The target was a bacterial ChrR-like cupin domain-containing protein. Its binding site was a face of β-strands, part hydrophobic and part charged, bordered by the target's N-terminal loop.

The target sequence: MSTYNFDDRAVRWNRFGDFVPAFHYTILDLDEKSRVVDVLFKLPANEQILLHRHHALNHTFVVQGEHRLYETDGSLREARPSGSYTVSPASEKPHREGGGEQDAIILFSIRPGDNEVLYELLDDEQNPLGTITFQTLVELYQAQQASTPG

The starting design, a 79-residue minibinder: GIRLLLKSRKFIVYAIDDDVKEEDVDKIYEKIEKEFKKAKKEKQILVFINPDGKILPLGDSFPGRLLTKEELREFLFKR

In silico complex, binder last:
Amino acid sequence: MSTYNFDDRAVRWNRFGDFVPAFHYTILDLDEKSRVVDVLFKLPANEQILLHRHHALNHTFVVQGEHRLYETDGSLREARPSGSYTVSPASEKPHREGGGEQDAIILFSIRPGDNEVLYELLDDEQNPLGTITFQTLVELYQAQQASTPG
Amino acid sequence: GIRLLLKSRKFIVYAIDDDVKEEDVDKIYEKIEKEFKKAKKEKQILVFINPDGKILPLGDSFPGRLLTKEELREFLFKR
């Protein structure tokens, strides 16, 4: 029996901001009525992206690879294999994320309810760098629809 | 049976419950076949998982291929 493989060659990945290490996204769908946003993130193999908090409910599904979550000190908290489905409420505790031995492709189905802030981005000293809001995603989606950047 | 875990307009995840028996295979296959045809037509990503979280090998979910009933039995009972 063949193993599941997600072929992302047709996906037009967008770099998320200017952060290092780099990571990429594509917005699959944004429903303004239900306020549900489905985003695929591609997280780099053997890296930890910038520190952040989740301010909204996320349903996550690991499409390919391994989704690794790290404590603020860089230690591994959890490794979620392909096929993992997790419901994660908003949390005060910040973390980093990354792929495993290969890049991870992960669905984040973001369900903010009435919340406008979805993510809070932090520097290494846990000082605020900025926020990602529902309106931020509306604008990113509109930009994505208007062009197909590589 | 089969539970809907996540449904959005472009991404659908079903979980196959751990109480599935051999006598349920035909009914489960019929459901998978129906959902596969719909997802292919609507260009949706469709995923089924077993109780251990293993993804049903439908190939690439867009486009992919429908598994055979024998492959489904292996997925459900032999993993």
């Amino acid at each position: 029996m063949s193993t599941y493989n997600f072929d992302d060659r047709a996906v037009r990945w967008n770099r998320f901001g200017d952060f290092v290490p780099a990571f990429h996204y594509t917005i699959l769908d944004l429903d303004e009525k239900s306020r549900v946003v489905d985003v695929l993130f591609k997280l780099p193999a053997n890296e930890q992206i910038l520190l952040h908090r989740h301010h909204a409910l996320n349903h996550t599904f690991v499409v390919q690879g391994e989704h690794r979550l790290y404590e603020t000190d860089g230690s591994l908290r959890e490794a979620r294999p392909s096929g993992s489905y997790t419901v994660s409420p908003a949390s005060e505790k910040p973390h980093r994320e990354g792929g495993g031995e290969q890049d991870a492709i992960i669905l984040f189905s973001i369900r903010p309810g009435d919340n406008e802030v979805l993510y809070e981005l932090l520097d290494d000293e846990q000082n605020p760098l900025g926020t990602i809001t529902f309106q931020t995603l509306v604008e990113l989606y509109q930009a994505q629809q208007a062009s197909t950047p590589g | 049976g089969i539970r809907l875990l996540l449904k959005s307009r472009k991404f659908i995840v079903y979980a196959i419950d751990d109480d599935v028996k051999e006598e349920d295979v035909d009914k489960i296959y019929e459901k998978i076949e129906k959902e596969f045809k719909k997802a292919k037509k609507e260009k949706q990503i469709l995923v089924f998982i077993n109780p251990d979280g293993k993804i049903l090998p439908l190939g690439d979910s867009f486009p992919g291929r429908l598994l055979t009933k024998e492959e489904l039995r292996e997925f459900l009972f032999k993993r």

Every structure and outcome here was computed, and none was measured. A script chose the mutations, applying each set to the best design so far, called the incumbent.

The first design made K10R in a binder loop, where Lys10 rested against the target's Asp29. Predicted binding suffered. The variant could not be placed on the target with confidence, so contacts offered no explanation for the cost of a swap that preserved the charge.

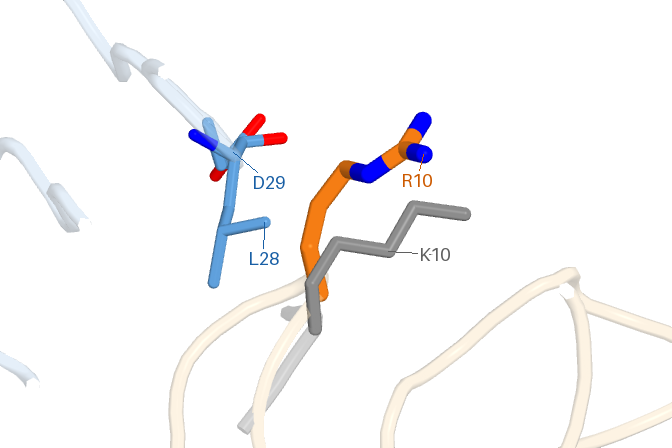
K10R beside the target's Leu28 and Asp29, with the old side chain in gray, the new one in orange and target residues in blue. Only one of the repeated predictions is pictured each time, with dashes for its possible hydrogen bonds; only those that persist from model to model count as bonds in the text.

S8K replaced a serine in the binder's first strand that hydrogen-bonded to the target's Asp38. The complex was predicted to be far looser than the incumbent's, and no reliable binding arrangement emerged. Putting a positive charge near that aspartate was apparently not enough, perhaps because lysine could not reproduce the serine's bonding geometry.

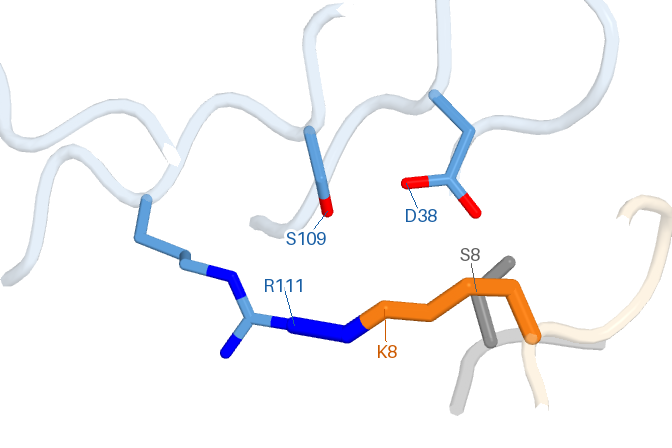
S8K with the target's Asp38, Ser109 and Arg111.

E71Q neutralized a glutamate in the binder's second helix that grazed the target's Met1. The computed verdict was a roughly equivalent binder. Glutamine touched Met1 just as lightly, suggesting that the charge mattered little here, and the starting design stayed on.

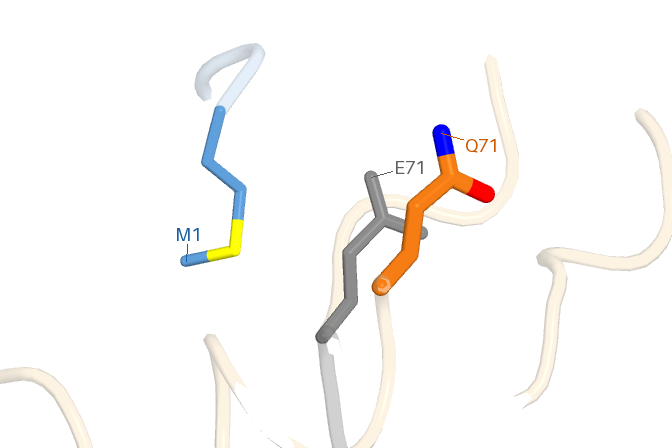
E71Q near the target's Met1.

R9H and L56Q came together. The binder's loop residue Arg9 lay against the target's Asp29 and Asp31, with a salt bridge to Asp29 and a hydrogen bond to the Leu30 backbone. Its fourth-strand Leu56 only brushed the target's Tyr4. The modelled interface was plausibly much less stable, and its geometry became uncertain. Histidine, shorter and mostly neutral, would be a poor substitute beside two aspartates, though neither mutation was tested alone.

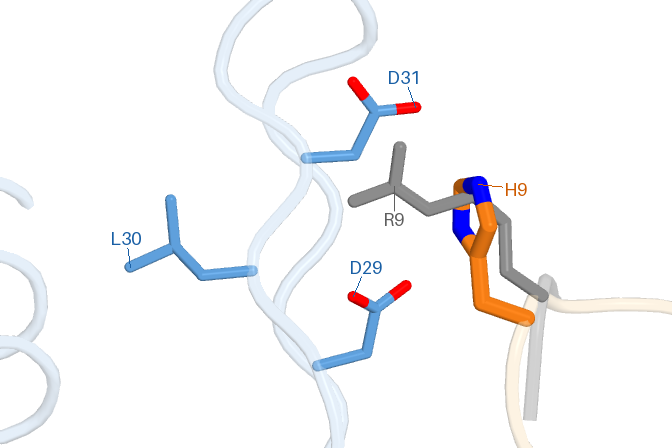
R9H with the target's Asp29, Leu30 and Asp31.

The next design combined K7D, S8E, L56P and D60Q. Apart from the bond between the binder's Ser8 and the target's Asp38, the old contacts were light: Lys7 with the target's Arg111, Leu56 with its Tyr4, and Asp60 with its Asn5 and Asp7. Binding was expected to weaken, and no dependable complex was found. Glutamate might have repelled Asp38, and proline might have disturbed the binder's fourth strand.

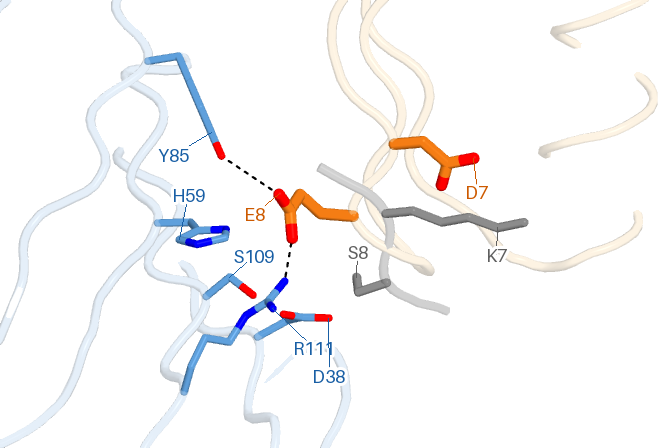
S8E and K7D among the target's Asp38, His59, Tyr85, Ser109 and Arg111.

K10L put a hydrophobic residue in place of the loop lysine beside the target's Asp29. The computed complex was likely far looser than the incumbent's. There were no trustworthy contacts to inspect, but leucine probably offered little to an acidic neighbor.

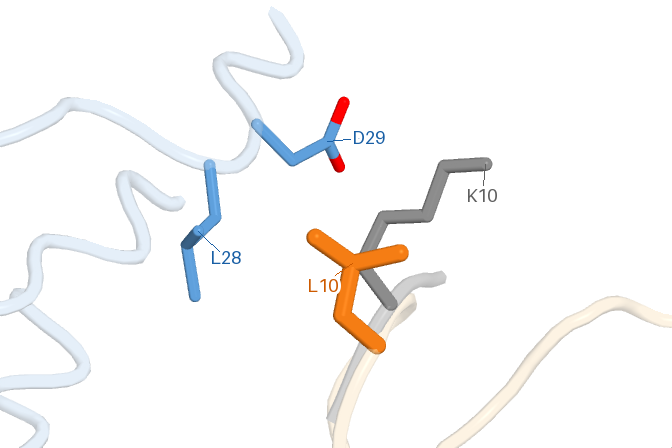
K10L beside the target's Leu28 and Asp29.

S8R, I45L, V47F and G53Q spanned three binder strands. Ser8 bonded to the target's Asp38, Ile45 and Val47 in the third strand met its Phe6 and Phe61 respectively, and Gly53 in the fourth skimmed its Ser82 and Gly83. The predicted verdict was a greatly improved binder, and this design became the incumbent.

The new Arg8 leaned on the target's Val36 and formed a salt bridge with its Asp38, despite the like charge of its nearby Arg111. Phe47 reached the target's Phe6, Phe61 and Val63, while Leu45 kept the Phe6 contact and Gln53 lightly touched the target from Pro81 to Ser84. The salt bridge and fuller hydrophobic packing were both plausible contributors, but their effects could not be separated.

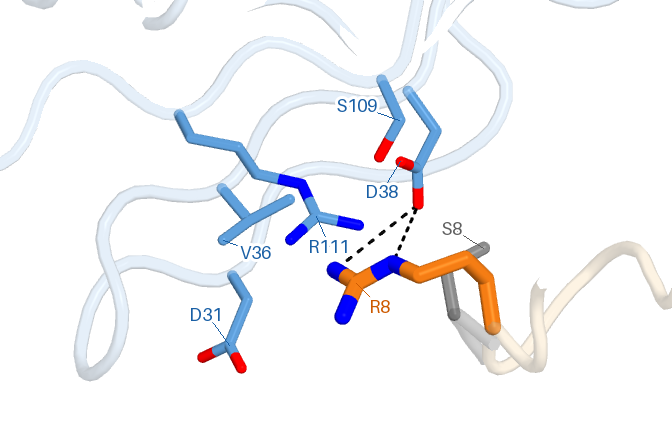
S8R with the target's Asp31, Val36, Asp38, Ser109 and Arg111.

L45M, I55T, S61A and F75L followed. In the incumbent, Leu45 met the target's Phe6, Ile55 covered its Phe61, Val63, Ser82 and Gly83, and Phe75 rested on its Met1. The binder's loop residue Ser61 touched the target's Phe6 and shared a backbone hydrogen bond with its Asp7. The resulting interface was predicted to be far less stable.

The binder shifted. Met45 gained the target's Leu28 and Leu40, but the other three positions lost nearly all contact, and the binder's Leu5 lost a backbone hydrogen bond to the target's Tyr85. A smaller, polar threonine over the hydrophobic patch was one likely liability.

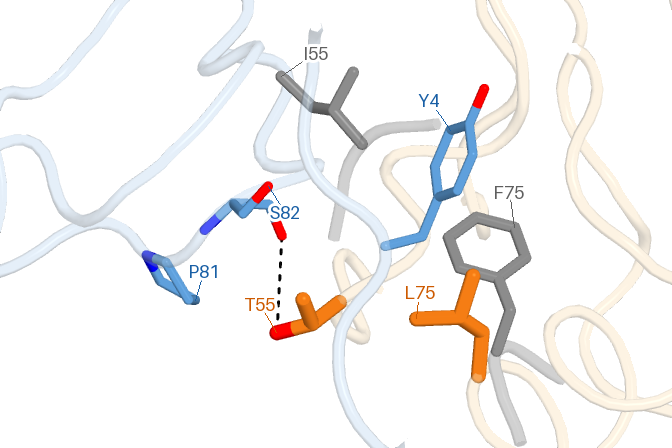
I55T and F75L with the target's Tyr4, Pro81 and Ser82.

P57E changed a fourth-strand proline that sat against the target's Tyr4. Modelled binding suffered. Glutamate nevertheless hydrogen-bonded to Tyr4 and also reached the target's Phe6, so the contacts did not explain the loss. The cost of partly burying a charge was one possibility.

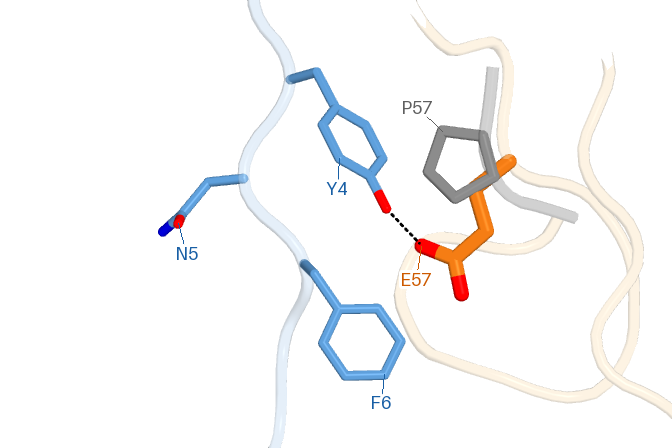
P57E beside the target's Tyr4, Asn5 and Phe6.

F75M exchanged the second-helix ring resting on the target's Met1 for a flexible chain. The computed complex was about as tight as that of the incumbent, which was retained. Methionine only grazed Met1, suggesting that close packing there contributed little.

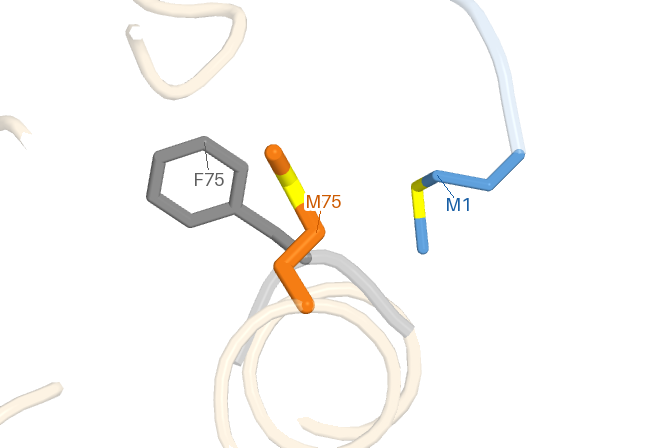
F75M near the target's Met1.

Another design carried L5Y, K10E, L45K and Q53N. The binder's Leu5 had packing and a backbone hydrogen bond with the target's Tyr85. Lys10 met the target's Leu28 and Asp29, Leu45 its Phe6, and Gln53, faintly, its Pro81 to Ser84. The predicted verdict was a severely impaired binder, with no settled position on the target. An acid beside Asp29 and a charge against Phe6 both looked unfavorable.

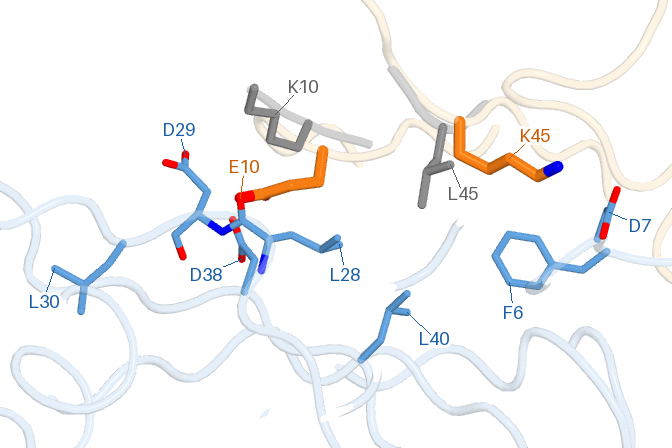
K10E and L45K with the target's Phe6, Asp7, Leu28, Asp29, Leu30, Asp38 and Leu40.

Q53G, I55G, S61G and F62Y altered the binder's fourth strand and the loop after it. Gln53 and Ile55 lay by the target's Ser82 and Gly83, with Ile55 also covering its Phe61 and Val63. Ser61 held the target's Phe6 and Asp7, and Phe62 its Tyr4. The modelled interface was plausibly far less stable. The binder moved, its positions 61 and 62 lost steady contact, and Gly55 no longer covered the hydrophobic patch. Three glycines probably removed packing while loosening the backbone.

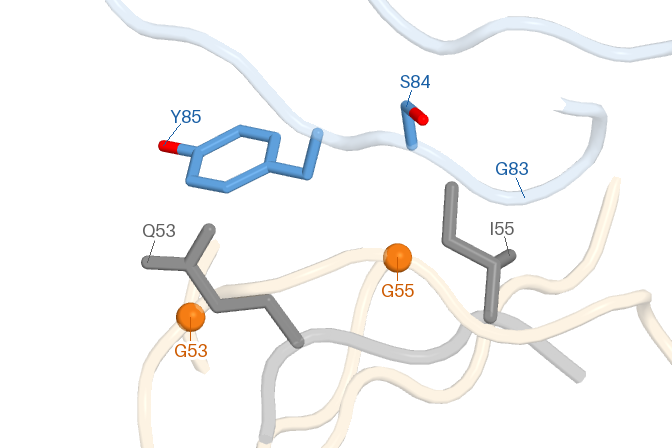
I55G and Q53G with the target's Gly83, Ser84 and Tyr85.

P57S returned to the proline against the target's Tyr4. Predicted binding improved, making this the incumbent. Ser57 formed a backbone-to-backbone hydrogen bond with Tyr4 and touched the target's Phe6, while the binder's Leu58 and Glu71 also settled against Tyr4. Proline lacks a backbone NH and restricts the chain's shape, so replacing it may have let the backbones pair. Glutamate had lifted those limits too, which suggested that serine's small size or neutrality also mattered.

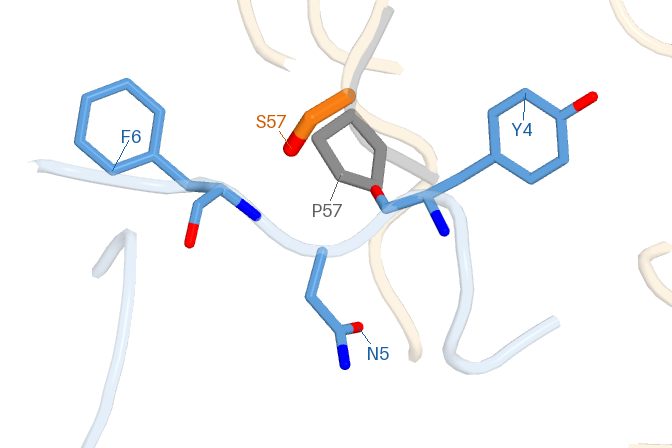
P57S beside the target's Tyr4, Asn5 and Phe6.

R8F replaced the arginine that touched the target's Val36 and paired with its Asp38, close to its Arg111. The complex was expected to be far looser than the incumbent's. Phenylalanine lay against the target's Leu107 and Ser109 instead, the binder shifted, and its Phe47 lost the target's Phe61. The salt bridge had likely helped keep the wider interface aligned.

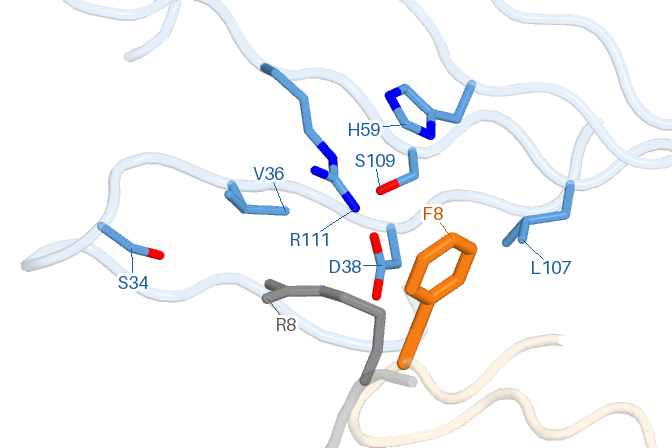
R8F among the target's Ser34, Val36, Asp38, His59, Leu107, Ser109 and Arg111.

K10H and L67I changed two binder loop residues, Lys10 on the target's Leu28 and Asp29, and Leu67 on its Tyr4. The computed verdict was a much poorer binder. Both replacements kept those partners, although the binder's Arg9 lost the target's Asp31 and its Phe75 lost the target's Met1. Such modest changes did not account for so large a drop.

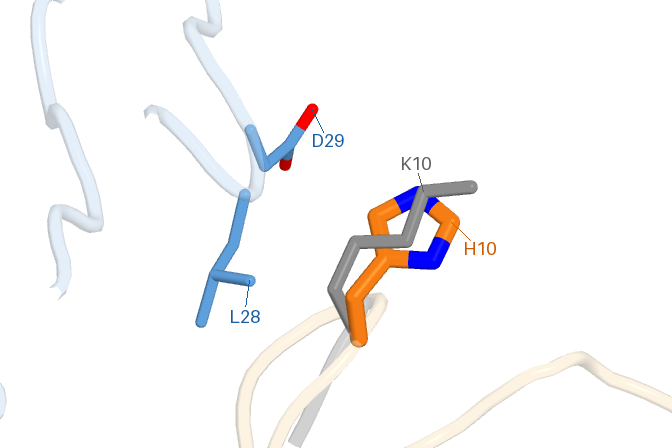
K10H beside the target's Leu28 and Asp29.

K10R then appeared alongside V13I. The binder's Lys10 still touched the target's Leu28 and Asp29, and Val13, in its second strand, touched the target's Phe61. The modelled interface was plausibly more stable, and both mutations entered the incumbent. Ile13 reached the target's Tyr85 as well as Phe61, while Arg10 kept only Leu28. Since K10R alone had hurt earlier, isoleucine's extra carbon was a tempting explanation, but the surrounding sequence had changed and V13I was never tested by itself.

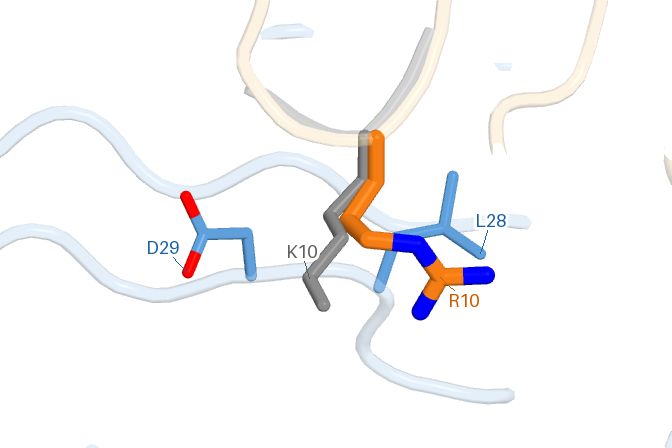
K10R with the target's Leu28 and Asp29.

F11Y added a hydroxyl to a second-strand ring lying against the target's Asp38 and Leu107. Binding was predicted to suffer. Tyr11 gained a hydrogen bond to Asp38 and contact with the target's Leu28, but the binder's Ser61 lost its backbone bond to the target's Asp7, and Phe62 left the target's Tyr4. Accommodating the hydroxyl may have cost more elsewhere than it earned locally.

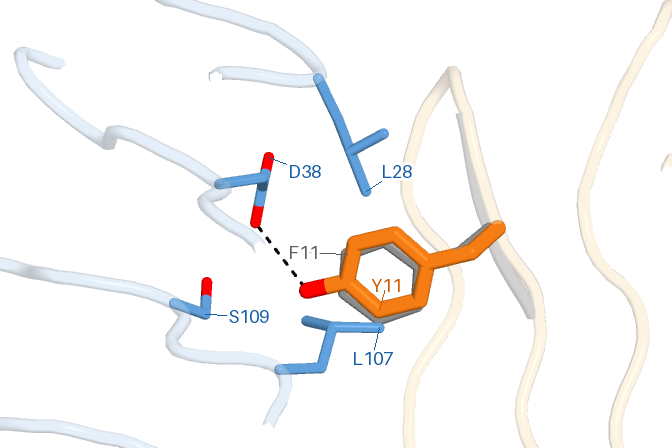
F11Y with the target's Leu28, Asp38, Leu107 and Ser109.

F11I, I13V, Q53G and L58V made four binder residues smaller. Phe11 had touched the target's Asp38 and Leu107, Ile13 its Phe61 and Tyr85, and Leu58 its Tyr4. Gln53 by now hydrogen-bonded to the target's Ser84 and the backbone of its Ser82. The computed complex was likely far looser than the incumbent's.

Ile11 kept only Leu107 and Val13 only Phe61, Gly53 lost the hydrogen bonds, and Val58 made no lasting contact. The binder's Ser57 also lost its bonds to the target's backbone at Tyr4 and Phe6. The damage was plausibly cumulative.

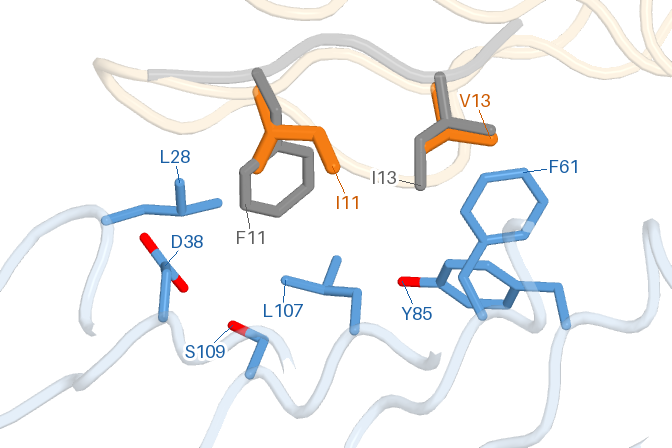
F11I and I13V among the target's Leu28, Asp38, Phe61, Tyr85, Leu107 and Ser109.

The best design overall carried S8R, K10R, V13I, I45L, V47F, G53Q and P57S. It was predicted to bind far better than the start, with a confidently modelled interface.

Its sequence: GIRLLLKRRRFIIYAIDDDVKEEDVDKIYEKIEKEFKKAKKEKQLLFFINPDQKILSLGDSFPGRLLTKEELREFLFKR

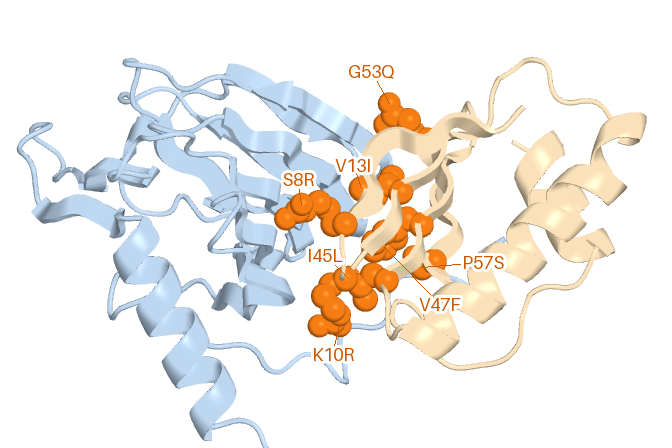
The whole final complex, with the target in pale blue, the binder in pale orange and side chains that differ from the start as orange spheres.

Taken together, the predictions favored generous hydrophobic cover for the target's Phe6, Phe61, Val63 and Tyr85. The binder supplied it through Leu5, Leu6, Ile13, Leu45, Phe47, Ile49 and Ile55, with phenylalanine preferred to tyrosine at its position 11. At the acidic end of the site, they favored the binder's Arg8 and Arg9 paired with the target's Asp38 and Asp29. Every incumbent also had lysine or arginine at position 10, though arginine succeeded only in company.

Along the target's N-terminal loop, the predictions favored backbone hydrogen bonds from small, neutral serines at binder positions 57 and 61, with the binder's Leu56, Leu58, Phe62 and Leu67 gathered around the target's Tyr4. Binder positions 71 and 75 each tolerated a conservative swap. The predictions argued against lysine or phenylalanine at position 8, leucine at 10 and glutamate at 57. Less directly, since these changes came in groups, they also argued against placing acids opposite the target's aspartates and shrinking the side chains over its hydrophobic patch.